User: The target is a DUF2750 domain-containing protein from Pseudomonadota.

Target sequence: MSAHPKKIENVLRLDAQSRCEYFLRKVADSEVVWSLFDQGWATASAGATTVVPFWPEEAFATLCATDQWQGFRPKAIALEDFLERWLPGMANDQRSCAVFAAPSDRGTLMSPMDLEKSIRREREQYE

Starting antibody Fv: VH: QVQLQQSGPRLVRPSQTLSLTCAISGDSVSSTGVLWSWIRQSPSRGLEWLGRTYYYSKWRNDYAVSVKSRITVNPDTSRNQFTLQLNSVTPEDTALYYCARSDDNPFQAPVQYWGQGTLVTVSS VL: QSALTQPASVSGSPGQSITISCTGTSSDGGDLGGVSWYQQHPDKAPKVLLYDVSKRASGVSSRFSGSKSGNTASLTISGLQAEDQADYHCSSLTDDSLLVFGGGTKLTVL

Structure prediction before any mutation:
């Protein structure tokens, strides 16, 4: 689904916590999660921890393909694979999630376990 | 401790089916998030990943493009093993075959456990 | 044919350091993803040395270290010993998360 330019502006004006709540609702509804990819998935460092960014929609991931991620392309992850394969694997590797980064901030950092619980809780409201 | 023990014939005639078995101890073939692969090695190709079977709510498979039309990898939960079947073999399929176990991970999947290897010769 | 390029052979003397490269050949341009390294002695299965570029597998000597710059990963072996003579393989994942290997490097300890 493409987002209208005005919607994008309004969502990006939200603080990180509000964008995290938007992310949870949007991925529970659309059943897709976005990240960035170029020969490997985009990552960043937070101290000794590897952080992986996730977005609720392609457009927001595209806006963050800058600087160290210049040339990366948005790539979709089915929500079922995200919950079953990605988050458990990231927990085993002690990686963290950056939920809904924006060009000006890195979004909300969450453990994979907390993110999984939050998404599953949100999904229960729609199922 | 996870161990993988291979078995199967070492000689196969061209056009026939190569069949190998990998018995698992210390783990279950149906463990969620574990990848069970076949990898082969030859002087001309080096190490070559062929395919895998794995379980996430249902059984799934992925196969290398080079062998996709000829390969099948199947679990056998009752015997706690998995198999390779490679149809229509040619001398180019002569190789040392390994079964392998890794944990599924979108960022990296080191192959931590290998079978002992089975040298299979395809010759008339 | 391999998507990861390694030198066919390298050599070194006991006590020296050597480096083996693993270069991605993707046309997409960008950094090589997570890389694993394996040691294989004659008539033995490969054994994982490093994963995720630089993390050592359990029981692997600190003489083995890994790094990455751009689309090239490197395995460095310091304090070379006779038992380090072996074949060395790199691996990575494709865009579809499928495993690929480099062509392998034979290390000779002189």
């Amino acid at each position: 689904m493409s987002a209208h330019p005005k919607k994008i502006e309004n969502v990006l004006r939200l603080d990180a916590q509000s964008r995290c709540e938007y992310f949870l609702r949007k991925v529970a509804d659309s059943e897709v999660v976005w990240s960035l990819f170029d020969q490997g998935w985009a990552t960043a460092s937070a101290g000794a921890t590897t952080v992986v960014p996730f977005w609720p929609e392609e457009a927001f991931a595209t806006l963050c393909a800058t600087d160290q991620w210049q040339g990366f392309r948005p790539k979709a992850i089915a929500l079922e694979d995200f919950l079953e394969r990605w988050l458990p694997g990231m927990a085993n590797d002690q990686r963290s999630c950056a939920v809904f980064a924006a060009p000006s901030d890195r979004g909300t950092l969450m453990s994979p376990m907390d993110l999984e619980k939050s998404i599953r809780r949100e999904r229960e409201q729609y199922e | 401790q996870v161990q993988l023990q291979q078995s199967g014939p070492r000689l196969v005639r061209p056009s026939q089916t190569l069949s190998l078995t990998c018995a698992i101890s210390g783990d279950s073939v149906s463990s969620t998030g574990v990848l069970w692969s076949w990898i082969r090695q030859s002087p001309s190709r080096g190490l070559e990943w062929l395919g895998r079977t794995y379980y996430y709510s249902k059984w799934r498979n992925d196969y290398a493009v080079s062998v996709k039309s000829r390969i099948t990898v199947n679990p056998d939960t009752s015997r706690n093993q998995f198999t390779l079947q490679l149809n229509s073999v040619t001398p180019e399929d002569t190789a040392l075959y390994y079964c392998a176990r890794s944990d599924d991970n979108p960022f990296q999947a080191p192959v931590q456990y290998w079978g002992q290897g089975t040298l299979v010769t395809v010759s008339s | 044919q391999s998507a990861l390029t390694q030198p066919a052979s390298v050599s070194g003397s006991p006590g020296q350091s050597i480096t083996i490269s693993c270069t991605g050949t993707s046309s997409d341009g960008g950094d090589l993803g997570g890389v694993s390294w394996y040691q294989q002695h004659p008539d033995k299965a490969p054994k994982v040395l490093l994963y995720d570029v630089s993390k050592r597998a359990s029981g692997v000597s600190s003489r083995f270290s890994g790094s990455k710059s751009g689309n090239t990963a490197s395995l460095t072996i310091s304090g070379l010993q006779a038992e380090d003579q072996a074949d060395y393989h790199c691996s990575s994942l494709t865009d579809d998360s499928l495993l690929v290997f480099g062509g392998g490097t034979k290390l000779t300890v002189l």

Advisor: The structures and binding effects here are model predictions, so experiments could show something different.

User: With each chain numbered sequentially, what does heavy Y54F + heavy K58R + light G34Y do?

Advisor: This mutant is predicted to strengthen binding and becomes the current lead. Heavy F54 rests against target R85, which the tyrosine only grazes, and heavy R58 forms a salt bridge with target E80 where the lysine has no steady partner. Unlike the glycine, light Y34 packs against target G40 and W41 and hydrogen bonds to the latter's backbone. Light N71, in the framework, also gains a hydrogen bond to target Q39. Each mutation adds contact, so none can take sole credit.

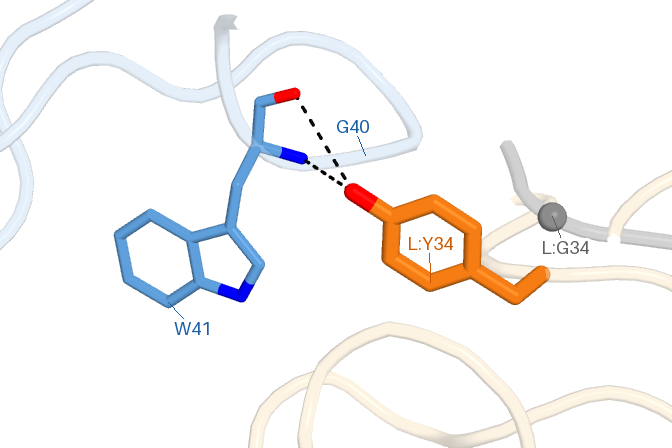
Light G34Y beside target G40 and W41, with the old residue gray, the new side chain orange and target residues blue. In every panel, a dashed line is a polar contact in that particular model; the discussion ignores those that don't recur across predictions.

User: What about heavy R58Y + heavy N105F on that lead?

Advisor: It is expected to be a much weaker binder. In the lead, heavy R58 pairs with target E80 and heavy N105 hydrogen bonds to target D93. The mutant has no reliable pose, but the aromatic replacements plausibly suit these acidic partners poorly.

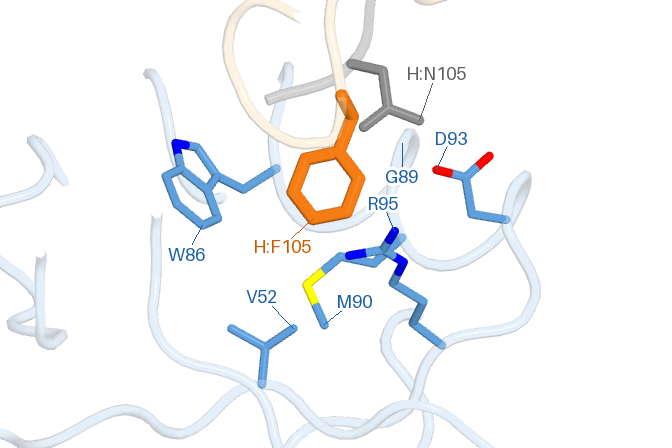
Heavy N105F among target V52, W86, G89, M90, D93 and R95.

User: And heavy N105W alone?

Advisor: That is predicted to be strongly deleterious. The amide that bonds to target D93 gives way to a bulky ring, and the antibody can no longer be placed with confidence. This single change suggests the site needs a compact polar side chain.

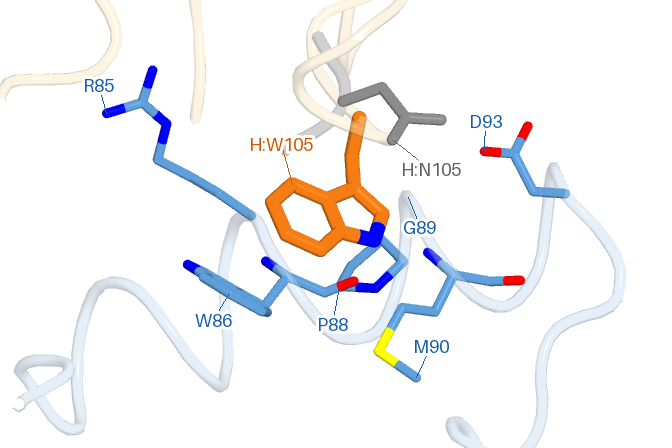
Heavy N105W overlaid on the lead's pose, near target R85, W86, P88, G89, M90 and D93.

User: How does heavy F54Y + light S97G fare?

Advisor: The pair is predicted to weaken binding. Restoring tyrosine at heavy 54 loses the packing against target R85, while light 97 has no steady contact as either serine or glycine. The lost packing is a plausible cause, though glycine could also loosen CDR-L3.

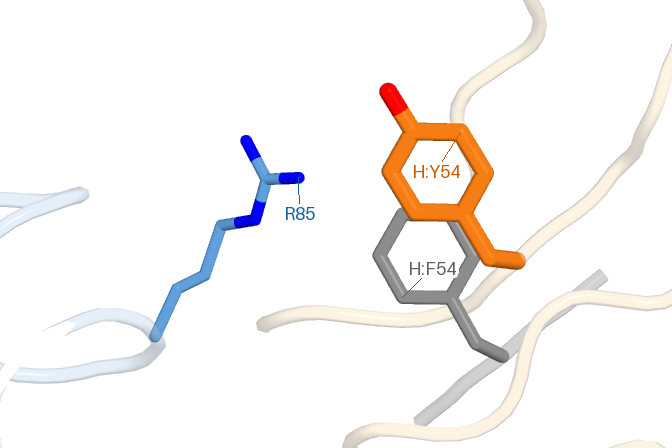
Heavy F54Y next to target R85.

User: What happens with heavy P106I?

Advisor: It is less likely to bind, by the model. The proline lies against target W86, and isoleucine touches both that residue and target R85. A like-charge approach between light K55 and target R95 also disappears. These contacts do not explain the decline; perhaps proline's rigidity helps shape CDR-H3.

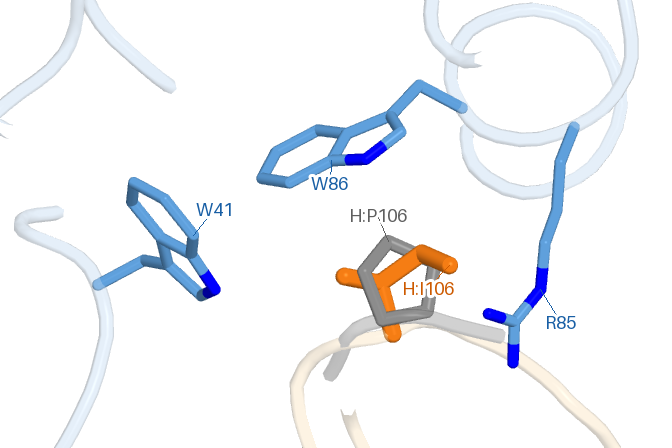
Heavy P106I with target W41, R85 and W86.

User: How about heavy F54W + light L32Q?

Advisor: Binding is predicted to diminish sharply. The lead sets heavy F54 against target R85, while light L32 only brushes target Q39. Tryptophan may be too large for its site, but the mutant has no dependable pose and the two effects cannot be separated.

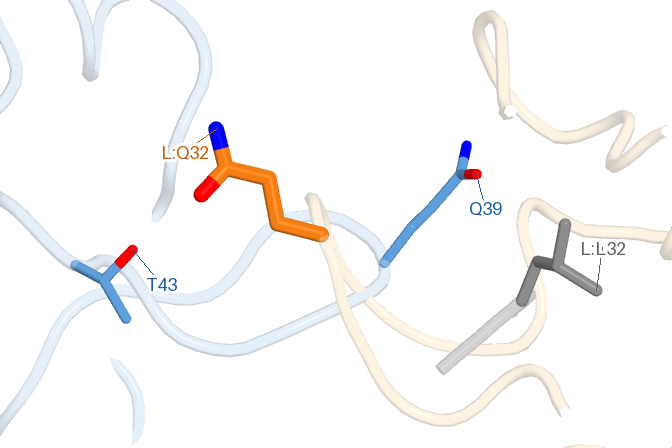
Light L32Q overlaid on the lead's pose, near target Q39 and T43.

User: What does heavy F54Y + heavy F107M + heavy Q108Y give?

Advisor: A much weaker binder is expected, and its placement is uncertain. In the lead, heavy F107 nestles among target W41, V52, W86, M90 and R95, a largely hydrophobic patch that flexible methionine may fill less well than a flat ring. The mutant also alters heavy F54, which contacts target R85, and heavy Q108, which hydrogen bonds to target D93, so any of the three could contribute.

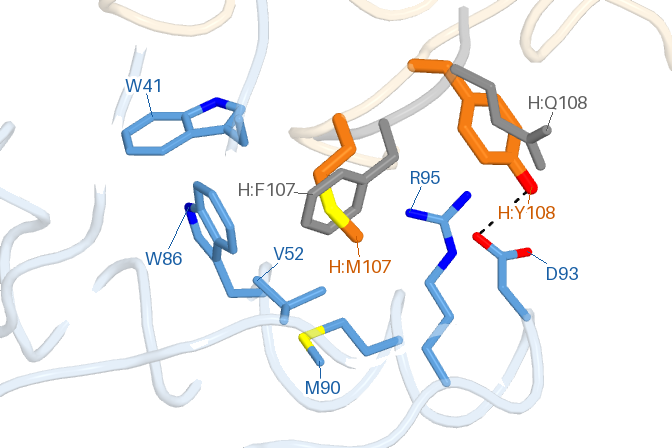
Heavy F107M + heavy Q108Y with target W41, V52, W86, M90, D93 and R95.

User: And heavy F54L + heavy Y56F + light Y34H?

Advisor: Together they are predicted to weaken binding greatly. All three replace rings that the lead uses for packing: heavy F54 against target R85, heavy Y56 against target E84 and R85, and light Y34 against target G40 and W41. Smaller side chains may cover these surfaces less well, and histidine may miss the backbone hydrogen bond to target W41, but no trustworthy pose shows which contacts survive.

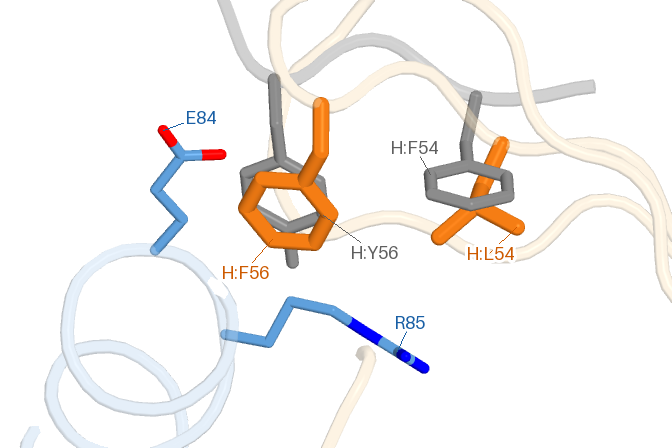
Heavy Y56F + heavy F54L beside target E84 and R85.

User: What is the effect of heavy R60S + light L32I?

Advisor: By the model, this mutant is far less likely to bind. Heavy R60 forms salt bridges with target E80, D81 and E84 in the lead, despite lying near the positive target R85, whereas light L32 hardly reaches target Q39. Short, neutral serine cannot replace those bridges. That is the likelier cause, although the mutation is not isolated and the new pose is unresolved.

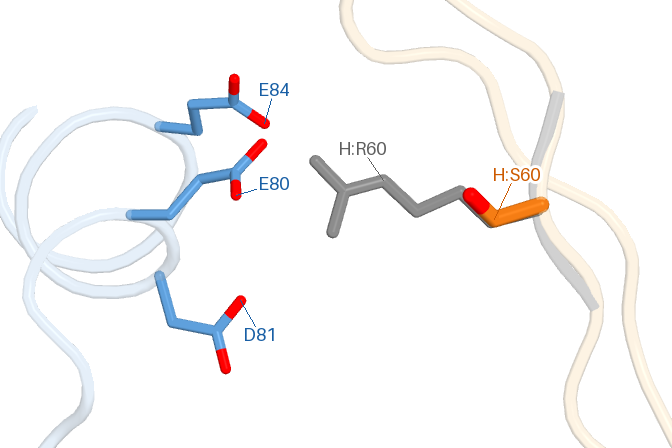
Heavy R60S overlaid on the lead's pose, with target E80, D81 and E84.

User: What about heavy R58G by itself?

Advisor: It is predicted to be highly deleterious. Glycine removes the side chain that pairs with target E80, and no convincing pose remains. Added backbone flexibility may matter, but the lost positive charge would also fit the result for the mutant containing heavy R58Y.

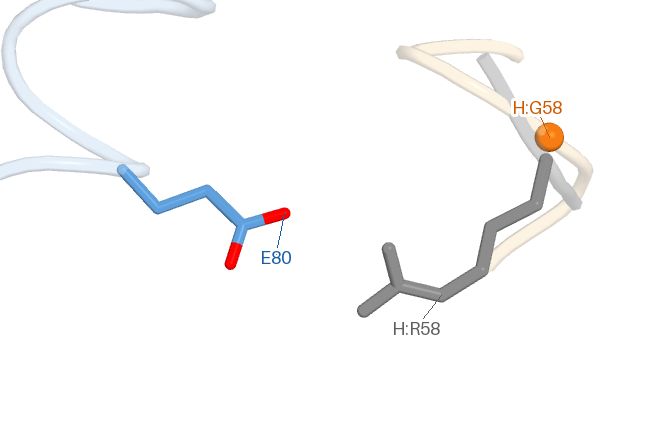
Heavy R58G overlaid on the lead's pose, beside target E80.

User: How does heavy F107L + light G33A compare with the lead?

Advisor: This pair is predicted to diminish binding severely, leaving the pose uncertain. Leucine stays hydrophobic but lacks the ring that heavy F107 sets among target W41, V52, W86, M90 and R95. As with methionine, the fit may be poorer. Light G33 only skims target Q39, yet alanine could distort its loop and share the blame.

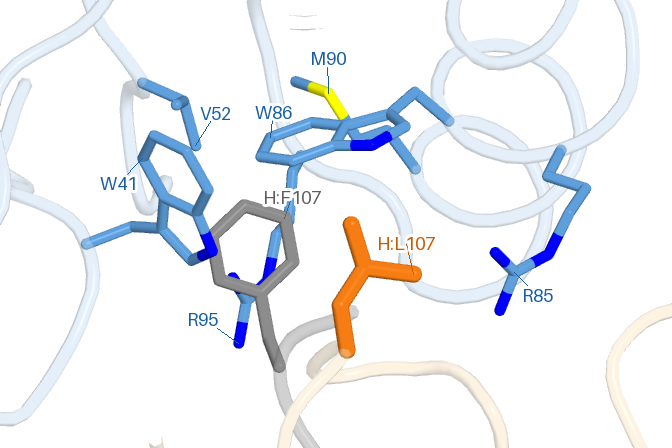
Heavy F107L among target W41, V52, R85, W86, M90 and R95.

User: And light D31Y + light L99I?

Advisor: This pair is predicted to boost binding, and both mutations join the current lead. Light 31 shifts its packing from target F37 to target Q39, and light D95 gains a salt bridge with target R73. Light 99 has no lasting target contact before or after. The tyrosine may help settle the neighbouring loops, though an indirect effect of the isoleucine remains possible.

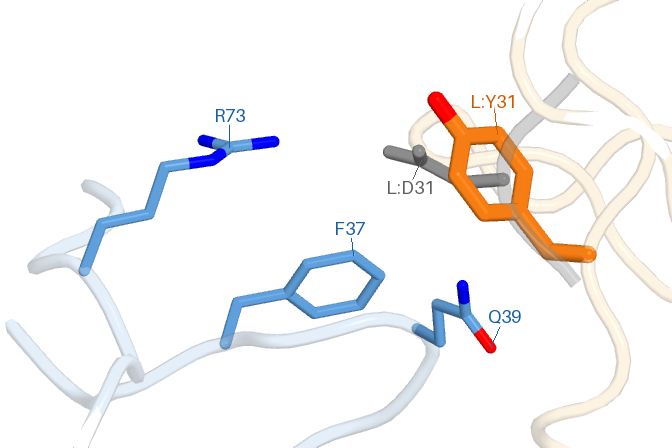
Light D31Y with target F37, Q39 and R73.

User: What does light Y31F + light D52E + light D95R do from there?

Advisor: It is expected to be a far weaker binder. In the lead, light D95 lies against target F37, pairs with target R73 and makes a backbone hydrogen bond with target K75. Arginine there could be repelled by those basic residues. With no reliable pose, however, changes to the packing of light Y31 against target Q39, or to the glancing contact of light D52 with target R95, cannot be excluded.

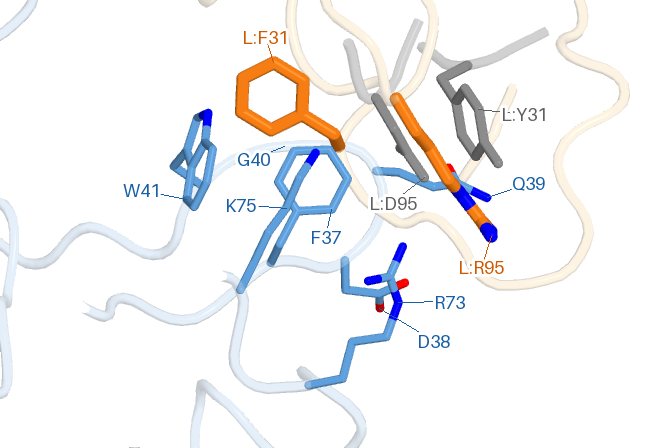
Light D95R + light Y31F overlaid on the lead's pose, with target residues including F37, Q39, R73 and K75.

User: What happens with light D96T?

Advisor: Binding is predicted to weaken markedly. The aspartate only just reaches target K75, and threonine has no steady contact. Next door, light D95 loses both its salt bridge with target R73 and its backbone hydrogen bond with target K75, although light Y31 gains packing against target F37. Light D96 may therefore support the loop's position or its attraction to this basic patch.

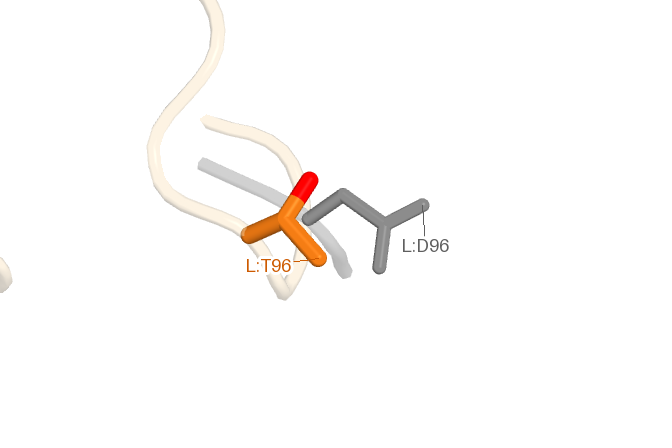
Light D96T, with no target residue close enough to be drawn.

User: How about heavy G33L?

Advisor: It is predicted to be beneficial, making this mutant the current lead. Glycine has no stable contact here, while leucine reaches from CDR-H1 to pack against target P88. The new hydrophobic contact apparently outweighs the loss of a hydrogen bond between the backbones of light G33 and target Q39.

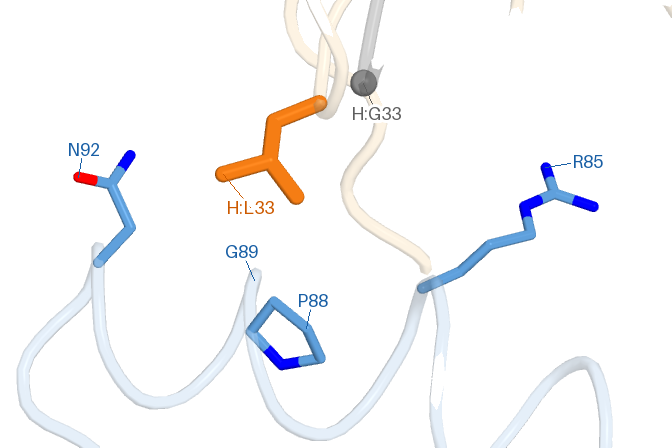
Heavy G33L near target R85, P88, G89 and N92.

User: And heavy Y56K + heavy N105F?

Advisor: The model makes this mutant much less likely to bind and gives it no settled pose. It gives up the ring that heavy Y56 lays against target E84 and R85, along with the amide that heavy N105 offers target D93. The result fits the other aromatic replacements at heavy 105, but leaves the lysine's own effect unknown.

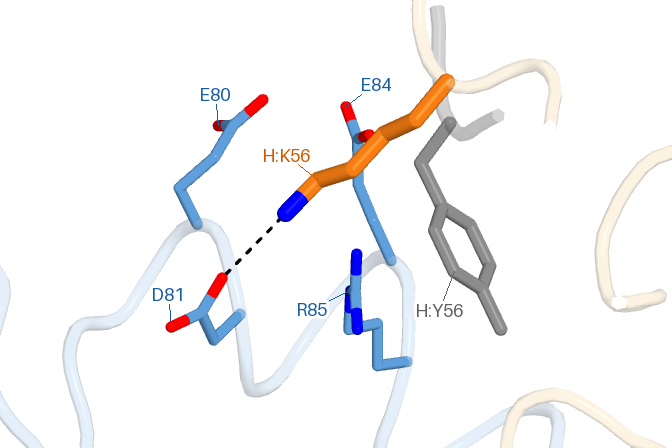
Heavy Y56K with target E80, D81, E84 and R85.

User: Which design ranks highest overall, and what does this target want from a binder?

Advisor: The best carries heavy G33L + heavy Y54F + heavy K58R + light D31Y + light G34Y + light L99I. It is expected to be a much stronger binder than the start, with moderate confidence in its modelled interface.

Its sequence: VH: QVQLQQSGPRLVRPSQTLSLTCAISGDSVSSTLVLWSWIRQSPSRGLEWLGRTFYYSRWRNDYAVSVKSRITVNPDTSRNQFTLQLNSVTPEDTALYYCARSDDNPFQAPVQYWGQGTLVTVSS VL: QSALTQPASVSGSPGQSITISCTGTSSDGGYLGYVSWYQQHPDKAPKVLLYDVSKRASGVSSRFSGSKSGNTASLTISGLQAEDQADYHCSSLTDDSLIVFGGGTKLTVL

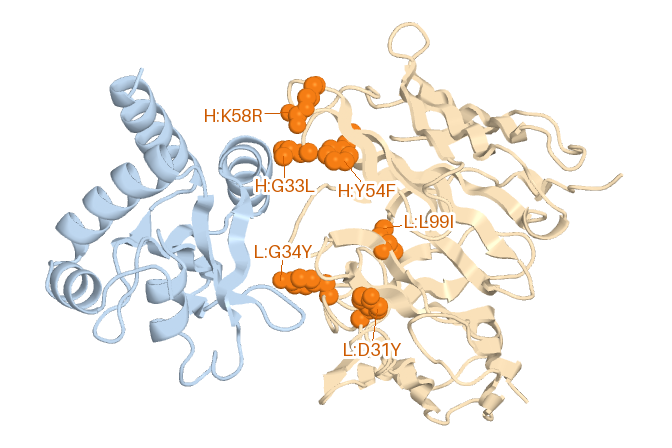
The whole final complex, with the target pale blue, the antibody pale orange and side chains that differ from the start as orange spheres.

The predictions favor arginines at heavy 58 and 60 facing the acidic helical patch of target E80, D81 and E84, with heavy S57 hydrogen bonding to target E84. Around target R85, they favor the rings of heavy F54 and Y56 and the opposite charge of heavy D104. In CDR-H3, they favor compact, polar heavy N105 for target D93, rigid heavy P106 against target W86, and aromatic heavy F107 in the hydrophobic patch. Nonpolar heavy L33 extends the interface to target P88.

On the light chain, the preferred pattern is tyrosine at 34 against target G40 and W41, with aspartates at 95 and 96 toward target K75. Light Y31 and I99 are favored only as a pair, and neither has a steady contact in the final model.

The predictions argue against aromatic bulk at heavy 105, isoleucine at heavy 106, and removing the charged side chains at heavy 58 or light 96. Replacing heavy F54, Y56, R60 or F107, or light Y34 or D95, also looks unfavorable, though that evidence comes only from combined mutations.